# Reading a minibinder's interface with 5-formyltetrahydrofolate cyclo-ligase

The target, 5-formyltetrahydrofolate cyclo-ligase from Gammaproteobacteria: MEDLPLSKAVIRRDMRSRRRALPASKRQQAAEAVTRQLASLALWQRARRIAVYHANDGEIDPTPLVRDLRRAGKTPYLPIIQTDSSLRFAAWEADQPLIDNRFGIPEPGGKSLPASALDIILLPLVAWDLRGNRLGMGGGFYDRALESAADVIKMGLAYDCQQLPALPSQPWDVPLDFVVTESALYQCQGHT

The starting minibinder, 89 residues long: MSSSGDSADDSEEARRARRIIRLLLRVARKRGDRETVRRLRAIRRALSSGRISTDEAIERAAEVFRRILEKYPKRKDPDFKDLYWYFLG

Modelled complex:
């Protein structure tokens, strides 16, 4: 019994370094490219309730997606951390200000929905593979929110440089259905 | 062959783990939560001594963070913003 897939700490270090090395112009180009690819996807066009996130630490910025959703008459959703540390999701209306939560993070003020009420959830990530495994920052918030939301389409927004051949996974990890990068949309195969 | 290159890169994630633990300790101490302080000190000692990996330290710290959120659901804390981004961003 030998070693061992790479540790999550090593993967996070390497992938965060690759992401930080991207110039701002490349990040902007990636955000626009991801937006264009999703705009042509039939399941995206049919979706009504789509959750986005606040970009942090060089993550793909969903701002162009938010603009496109609103032009199409759709309201994006943002995650809301509940008192029991679970995630729910609330509509991010263009004319309503966000209110800082107890973390100092801007959140919509309206009623929240469970993940199961959404059509699509976009997830930020540090690393991904073609089987739909993803590595985040280790908090487990999305995985816990998605445990009871089998029908929600789970999409990672990522850069090509964050792809690995294989990621470590656990039975409780919730796999992605798709990953969308600046170059392509990938339908993940580890979810037959 | 030495793993010195890996040491420098592991040191970044080890520094992240230690900073997470430091922020959690600050929150727990403000609350007088002696049990949580003892737990976090044990995680820090285990990480420093090499008894647990950086990955395991981060996982244990995330569990502590979620327990703090549940235990103090309405309390604001400046350290929560950094902890949010460490775990959700």
């Amino acid at each position: 019994m030998e070693d061992l897939p790479l540790s999550k700490a090593v993967i996070r270090r390497d992938m965060r370094s690759r992401r930080r090395a991207l110039p701002a112009s490349k990040r902007q180009q990636a955000a626009e490219a991801v937006t264009r690819q999703l705009a042509s996807l039939a399941l995206w066009q049919r979706a009504r309730r789509i959750a986005v996130y606040h970009a942090n630490d060089g993550e793909i910025d969903p701002t162009p997606l938010v603009r496109d959703l609103r032009r199409a008459g759709k309201t994006p959703y943002l995650p809301i951390i509940q008192t029991d540390s679970s995630l729910r999701f609330a509509a991010w209306e263009a004319d309503q200000p966000l209110i800082d939560n107890r973390f100092g993070i801007p959140e919509p003020g309206g009623k929240s929905l469970p993940a199961s009420a959404l059509d699509i959830i976009l997830l930020p990530l540090v690393a991904w593979d073609l089987r739909g495994n993803r590595l985040g920052m280790g908090g487990g918030f999305y995985d816990r929110a998605l445990e009871s939301a089998a029908d929600v389409i789970k999409m990672g927004l990522a850069y090509d440089c964050q792809q690995l051949p294989a990621l470590p996974s656990q039975p409780w990890d919730v796999p992605l259905d798709f990953v969308v990068t600046e170059s392509a949309l990938y339908q993940c195969q580890g979810h037959t | 062959m030495s793993s010195s290159g890996d040491s420098a890169d592991d040191s970044e994630e080890a520094r992240r783990a230690r900073r997470i633990i430091r922020l959690l300790l600050r929150v727990a101490r403000k609350r007088g939560d002696r049990e949580t302080v003892r737990r976090l000190r044990a995680i820090r000692r285990a990480l420093s001594s090499g008894r647990i990996s950086t990955d395991e330290a981060i996982e244990r710290a995330a569990e502590v963070f979620r327990r703090i959120l549940e235990k103090y659901p309405k309390r604001k804390d400046p350290d929560f913003k950094d902890l949010y981004w460490y775990f959700l961003g």

The target's site combined a positively charged helix (K8, R12, R13, R16, R20), a hydrophobic patch (I81, F103, I105, F141) and a glycine-rich loop (M137 to G140). The binder met it mainly through helices 2, 4 and 5. All structures and binding outcomes here were computed, not measured in an assay. Each round made substitutions in the best binder so far, called the reference.

## Helix 4 and the chain ends

Round 1 changed D to Y at position 9 and R to D at position 66. Carrying both, the binder was predicted to bind far worse than the reference, and could not be placed reliably. Binder D9 had rested against target R13, while binder R66 had lain along target S85, F141 and R144 and hydrogen-bonded to the G139 backbone. Aspartate probably could not replace that long hydrogen-bond donor, though neither substitution was tested alone.

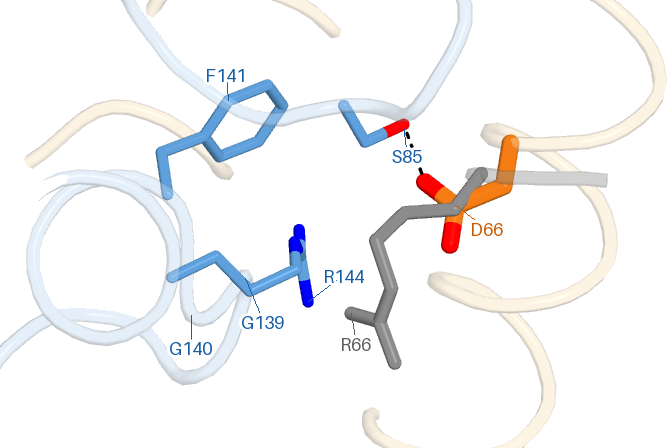
R to D at position 66, with the old side chain gray, the new one orange, and target residues including G139, F141 and R144 blue. These views use one predicted model apiece and draw its polar contacts as dashes; the text follows the consensus of the predictions, so the two can differ.

Round 2 changed G to H at position 89, and predicted binding improved greatly. Glycine had only grazed the target. Histidine reached target Y53 and P124, hydrogen-bonded to E59 and paired backbones with M137, apparently filling unused space. This design became the reference.

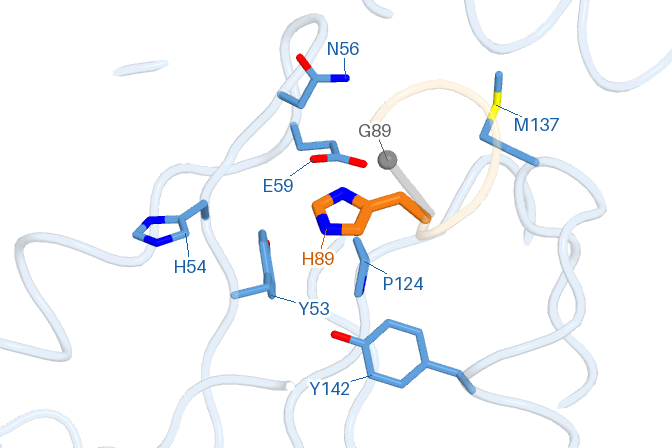
G to H at position 89, with target Y53, E59, P124 and M137.

In round 3, D to E at position 9 with L to I at position 69 was a predicted gain, and both were kept. Binder E9 still touched target R13 but lacked aspartate's salt bridge. Binder I69 retained contact with target F103 and F141 and added I81 and S85. Its branching may have suited the patch better, but the gain belonged to the pair.

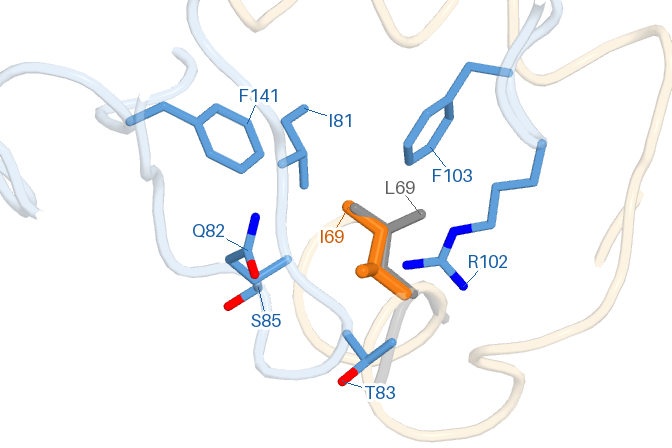
L to I at position 69, with target I81, S85, F103 and F141.

Round 4 changed E to T at position 9, K to D at position 74 and H to R at position 89. With these, the binder was expected to bind far worse. Binder T9 scarcely reached target R13, and position 74 remained marginal. Binder R89 formed a salt bridge with target E59 but lost histidine's contacts with Y53 and P124. Pairing charges was apparently not enough to offset the combined changes.

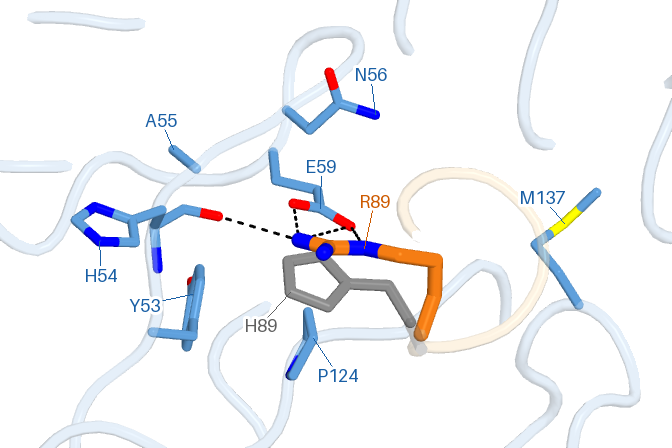
H to R at position 89, with target Y53, H54, E59 and M137.

## Helix 5 and the loop before it

Round 5 changed A to W at position 8 and D to E at position 77; modelled binding stayed about the same, and neither was kept. Position 8 made no lasting contact with either side chain. Binder E77 gained contacts with target R102 and F103, but binder F87 lost its backbone bond to target G139, so gains and losses may have cancelled.

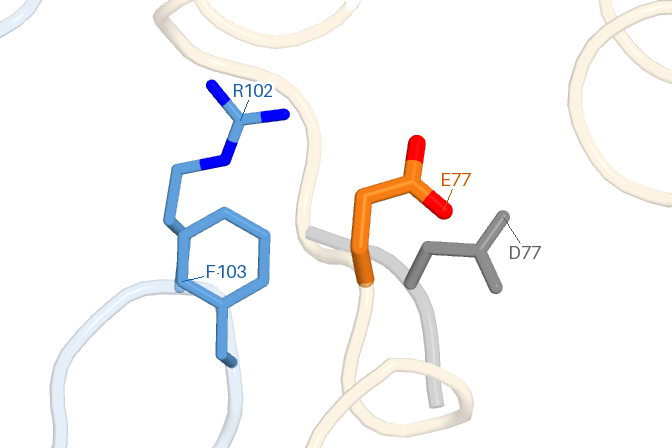
D to E at position 77, with target R102 and F103.

In round 6, E to F at position 59 with F to N at position 80 was predicted to be roughly binding-neutral, leaving the reference in place. The binder gave up E59's salt bridge to target K8 and most of F80's contact with target F103, suggesting that neither was essential.

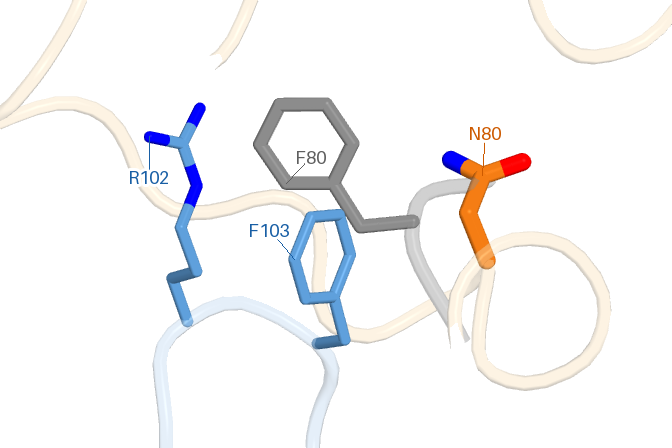
F to N at position 80, with target R102 and F103.

Round 7 changed R to E at position 75, Y to N at position 86 and H to G at position 89. Carrying all three, the binder was predicted to bind better and became the reference. Binder E75 gained a backbone hydrogen bond to target R102, and an acid may have been more welcome near that arginine. Position 86 still only brushed target M137. Glycine surrendered the histidine contacts from round 2, so the contacts did not fully explain the gain.

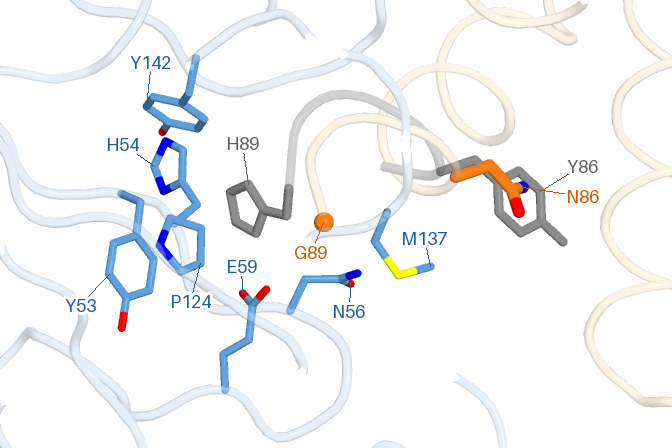
H to G at position 89 and Y to N at position 86, with target Y53, E59, P124 and M137.

## Helices 2 and 4 across the site

Round 8 changed E to A at position 13, I to L at position 69 and E to Q at position 70. Relative to the reference, computed binding deteriorated sharply. Alanine lost the salt bridges to target R12 and R16, leucine lost contact with target I81, and glutamine hydrogen-bonded to the target's D84 backbone instead of S85. Any of these could have contributed.

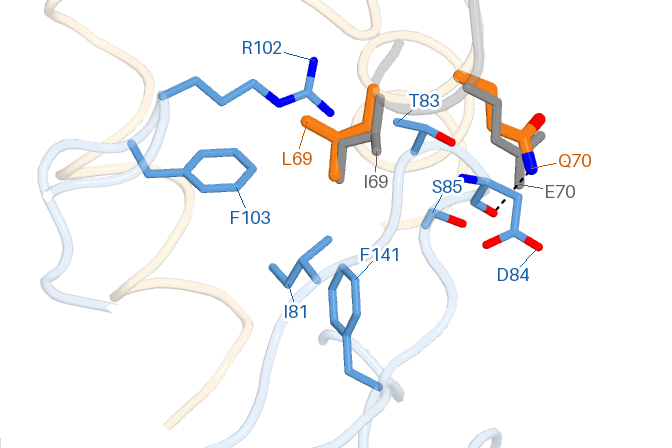
I to L at position 69 and E to Q at position 70, with target I81, D84, S85 and F103.

In round 9, R to D at position 16, R to P at position 66 and K to H at position 76 were together a large predicted loss. No dependable bound arrangement emerged. The arginines had hydrogen-bonded to the target backbone at M137 and G139, and the lysine had leaned on target R102. Neither aspartate nor proline could donate such bonds, and proline may also have distorted helix 4.

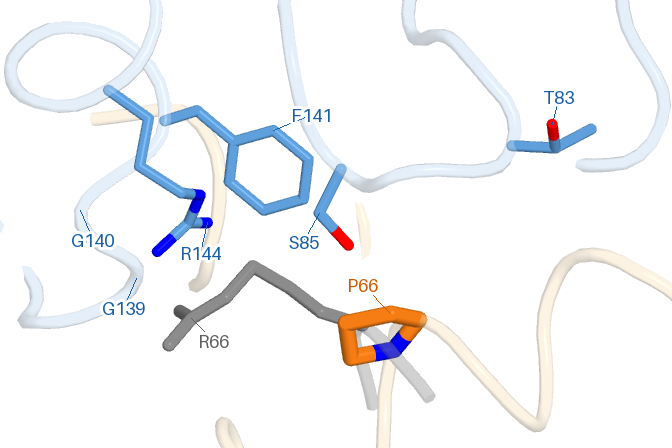
R to P at position 66, with target S85, G139, F141 and R144.

Round 10 changed I to Q at position 58, A to S at position 62 and R to D at position 66. This binder was expected to bind far worse, and its placement was uncertain. Binder I58 had been peripheral, while A62 had sat against target G139. Aspartate at 66, shared with round 1, was a plausible but unisolated cause.

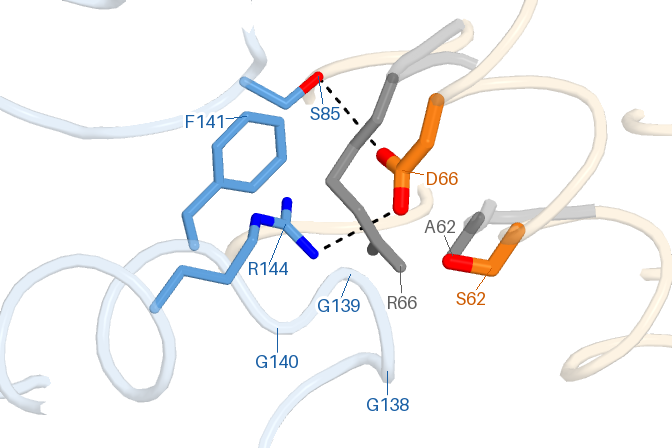
R to D at position 66 and A to S at position 62, with target G138, G139 and F141.

Round 11 changed E to D at position 70 and K to T at position 76, and predicted binding fell steeply. Binder D70 still touched target D84 but lost the hydrogen bond to S85, while binder T76 largely withdrew from target R102. Both replacements may simply have been too short.

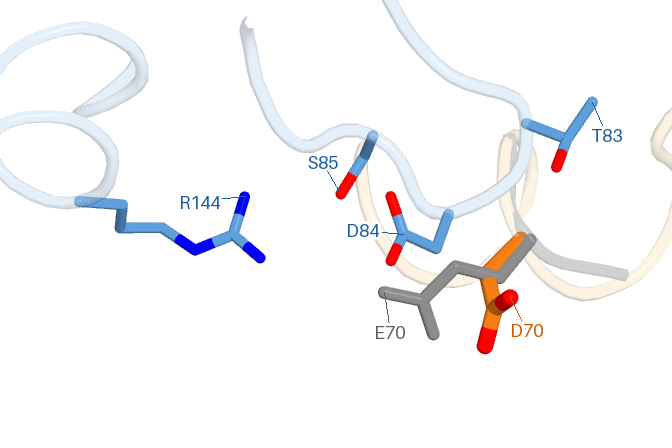
E to D at position 70, with target D84 and S85.

In round 12, R to F at position 66 alone was a large loss for modelled binding. Phenylalanine still lay against target S85, F141 and R144, and removed the like-charge pairing with R144, but lost the hydrogen bond to the G139 backbone. Binder I69 also lost contact with target I81 and F141. Hydrophobic bulk seemed a poor substitute for a flexible donor.

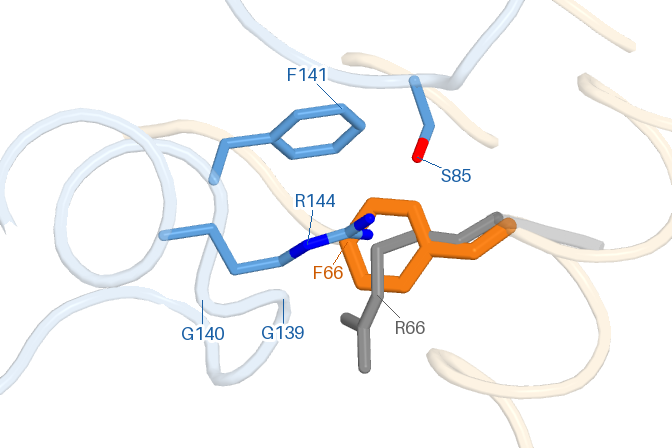
R to F at position 66, with target S85, G139, F141 and R144.

## Around the target's arginines

Round 13 changed Y to E at position 72, and the resulting binder was predicted to bind worse. Either residue hydrogen-bonded through its backbone to target R102, so local contacts offered little explanation. Binder E75 did lose its own bond to R102, perhaps because the loop shifted.

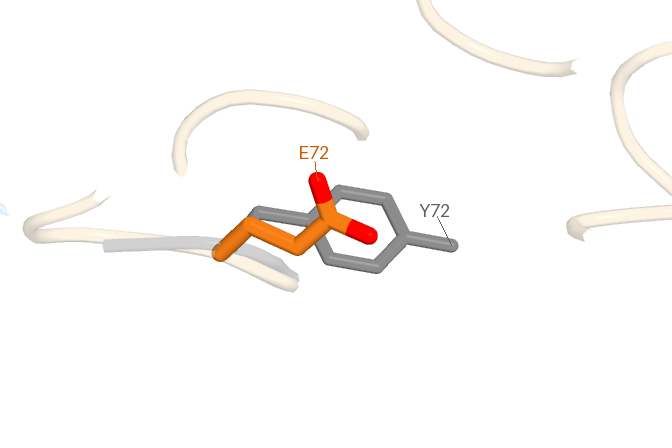
Y to E at position 72, with no target residue near enough to be drawn.

Round 14 changed E to V at position 13; against the reference, computed binding declined. Valine touched target A9, V10 and R13 but could not reproduce glutamate's salt bridges to R12 and R16. Binder E12 lost its salt bridges too. This basic helix appeared to favor complementary charge over nonpolar contact.

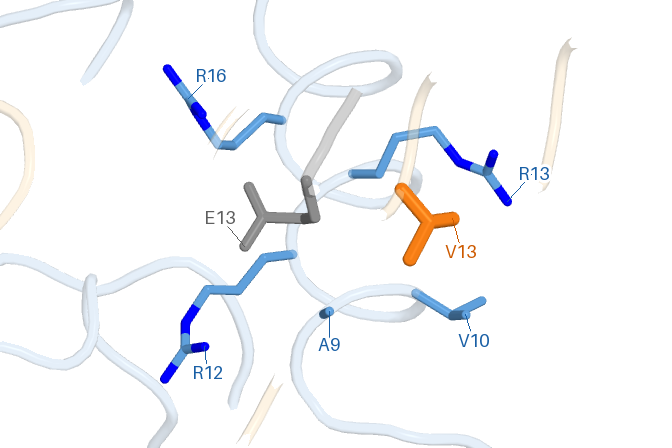
E to V at position 13, with target A9, V10, R12, R13 and R16.

In round 15, E to F at position 13 with A to L at position 62 was a large predicted loss, leaving no trustworthy model of the complex. Phenylalanine removed the charge facing target R12 and R16, and leucine may have crowded target G139 where alanine had fitted. Their effects could not be separated.

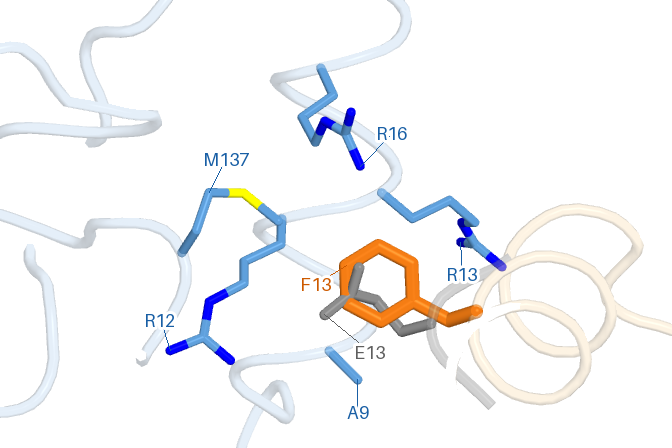
E to F at position 13, with target A9, R12, R13 and R16.

## Along the glycine-rich loop

Round 16 changed R to K at position 66. Carrying lysine, the binder was predicted to bind much like the reference, which kept arginine. Lysine preserved the contacts with target S85 and F141 and the hydrogen bond to the G139 backbone, supporting the idea that this position needed a long donor.

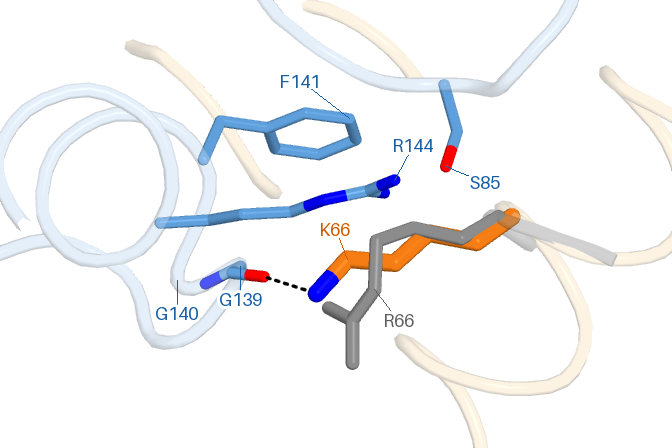
R to K at position 66, with target S85, G139 and F141.

Round 17 changed I to L at position 69 and F to L at position 87, and predicted binding deteriorated greatly. Binder L69 lost contact with target I81 and S85. Binder L87 kept its backbone bond to target G139 but no longer covered G138. Poorer packing at either position could have been responsible.

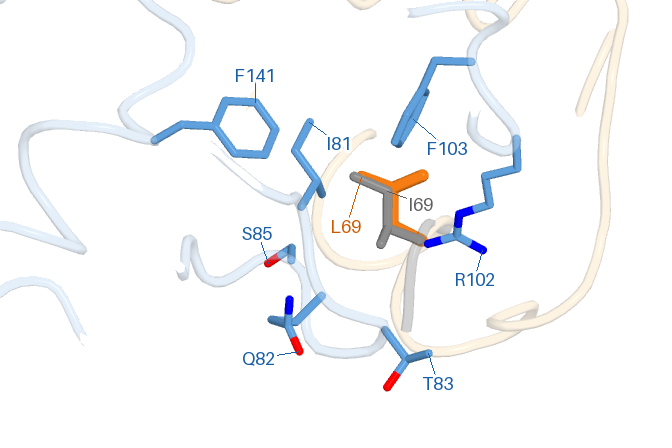
I to L at position 69, with target I81, S85, F103 and F141.

## What this target wants from a binder

The best design was the reference from round 7, predicted to bind far better than the start, with a confidently modelled interface. It carried D to E at position 9, L to I at position 69, R to E at position 75 and Y to N at position 86, with position 89 back at glycine.

Its sequence: MSSSGDSAEDSEEARRARRIIRLLLRVARKRGDRETVRRLRAIRRALSSGRISTDEAIERAAEVFRRIIEKYPKEKDPDFKDLYWNFLG

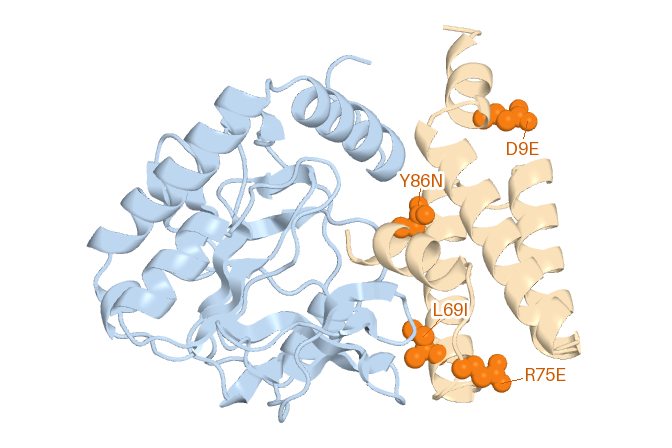
The final complex, with the target pale blue, the binder pale orange and the side chains that differ from the start as orange spheres.

The predictions most clearly favored an acid at binder position 13, facing target R12 and R16, and arginine or lysine at 66, reaching the target's G139 backbone. They also preferred tyrosine to glutamate at 72. Combined substitutions pointed, less certainly, to a small residue at 62, isoleucine at 69, glutamate at 70 and phenylalanine at 87. Histidine at 89 was strongly favored when introduced alone, although the best design did without it.

Binder F65, Y84, W85 and L88 covered the hydrophobic patch with large nonpolar side chains but were never varied. Around that core, the predictions argued against uncharged residues at 13, against aspartate, proline or phenylalanine at 66, and against shortening 70 and 76 together.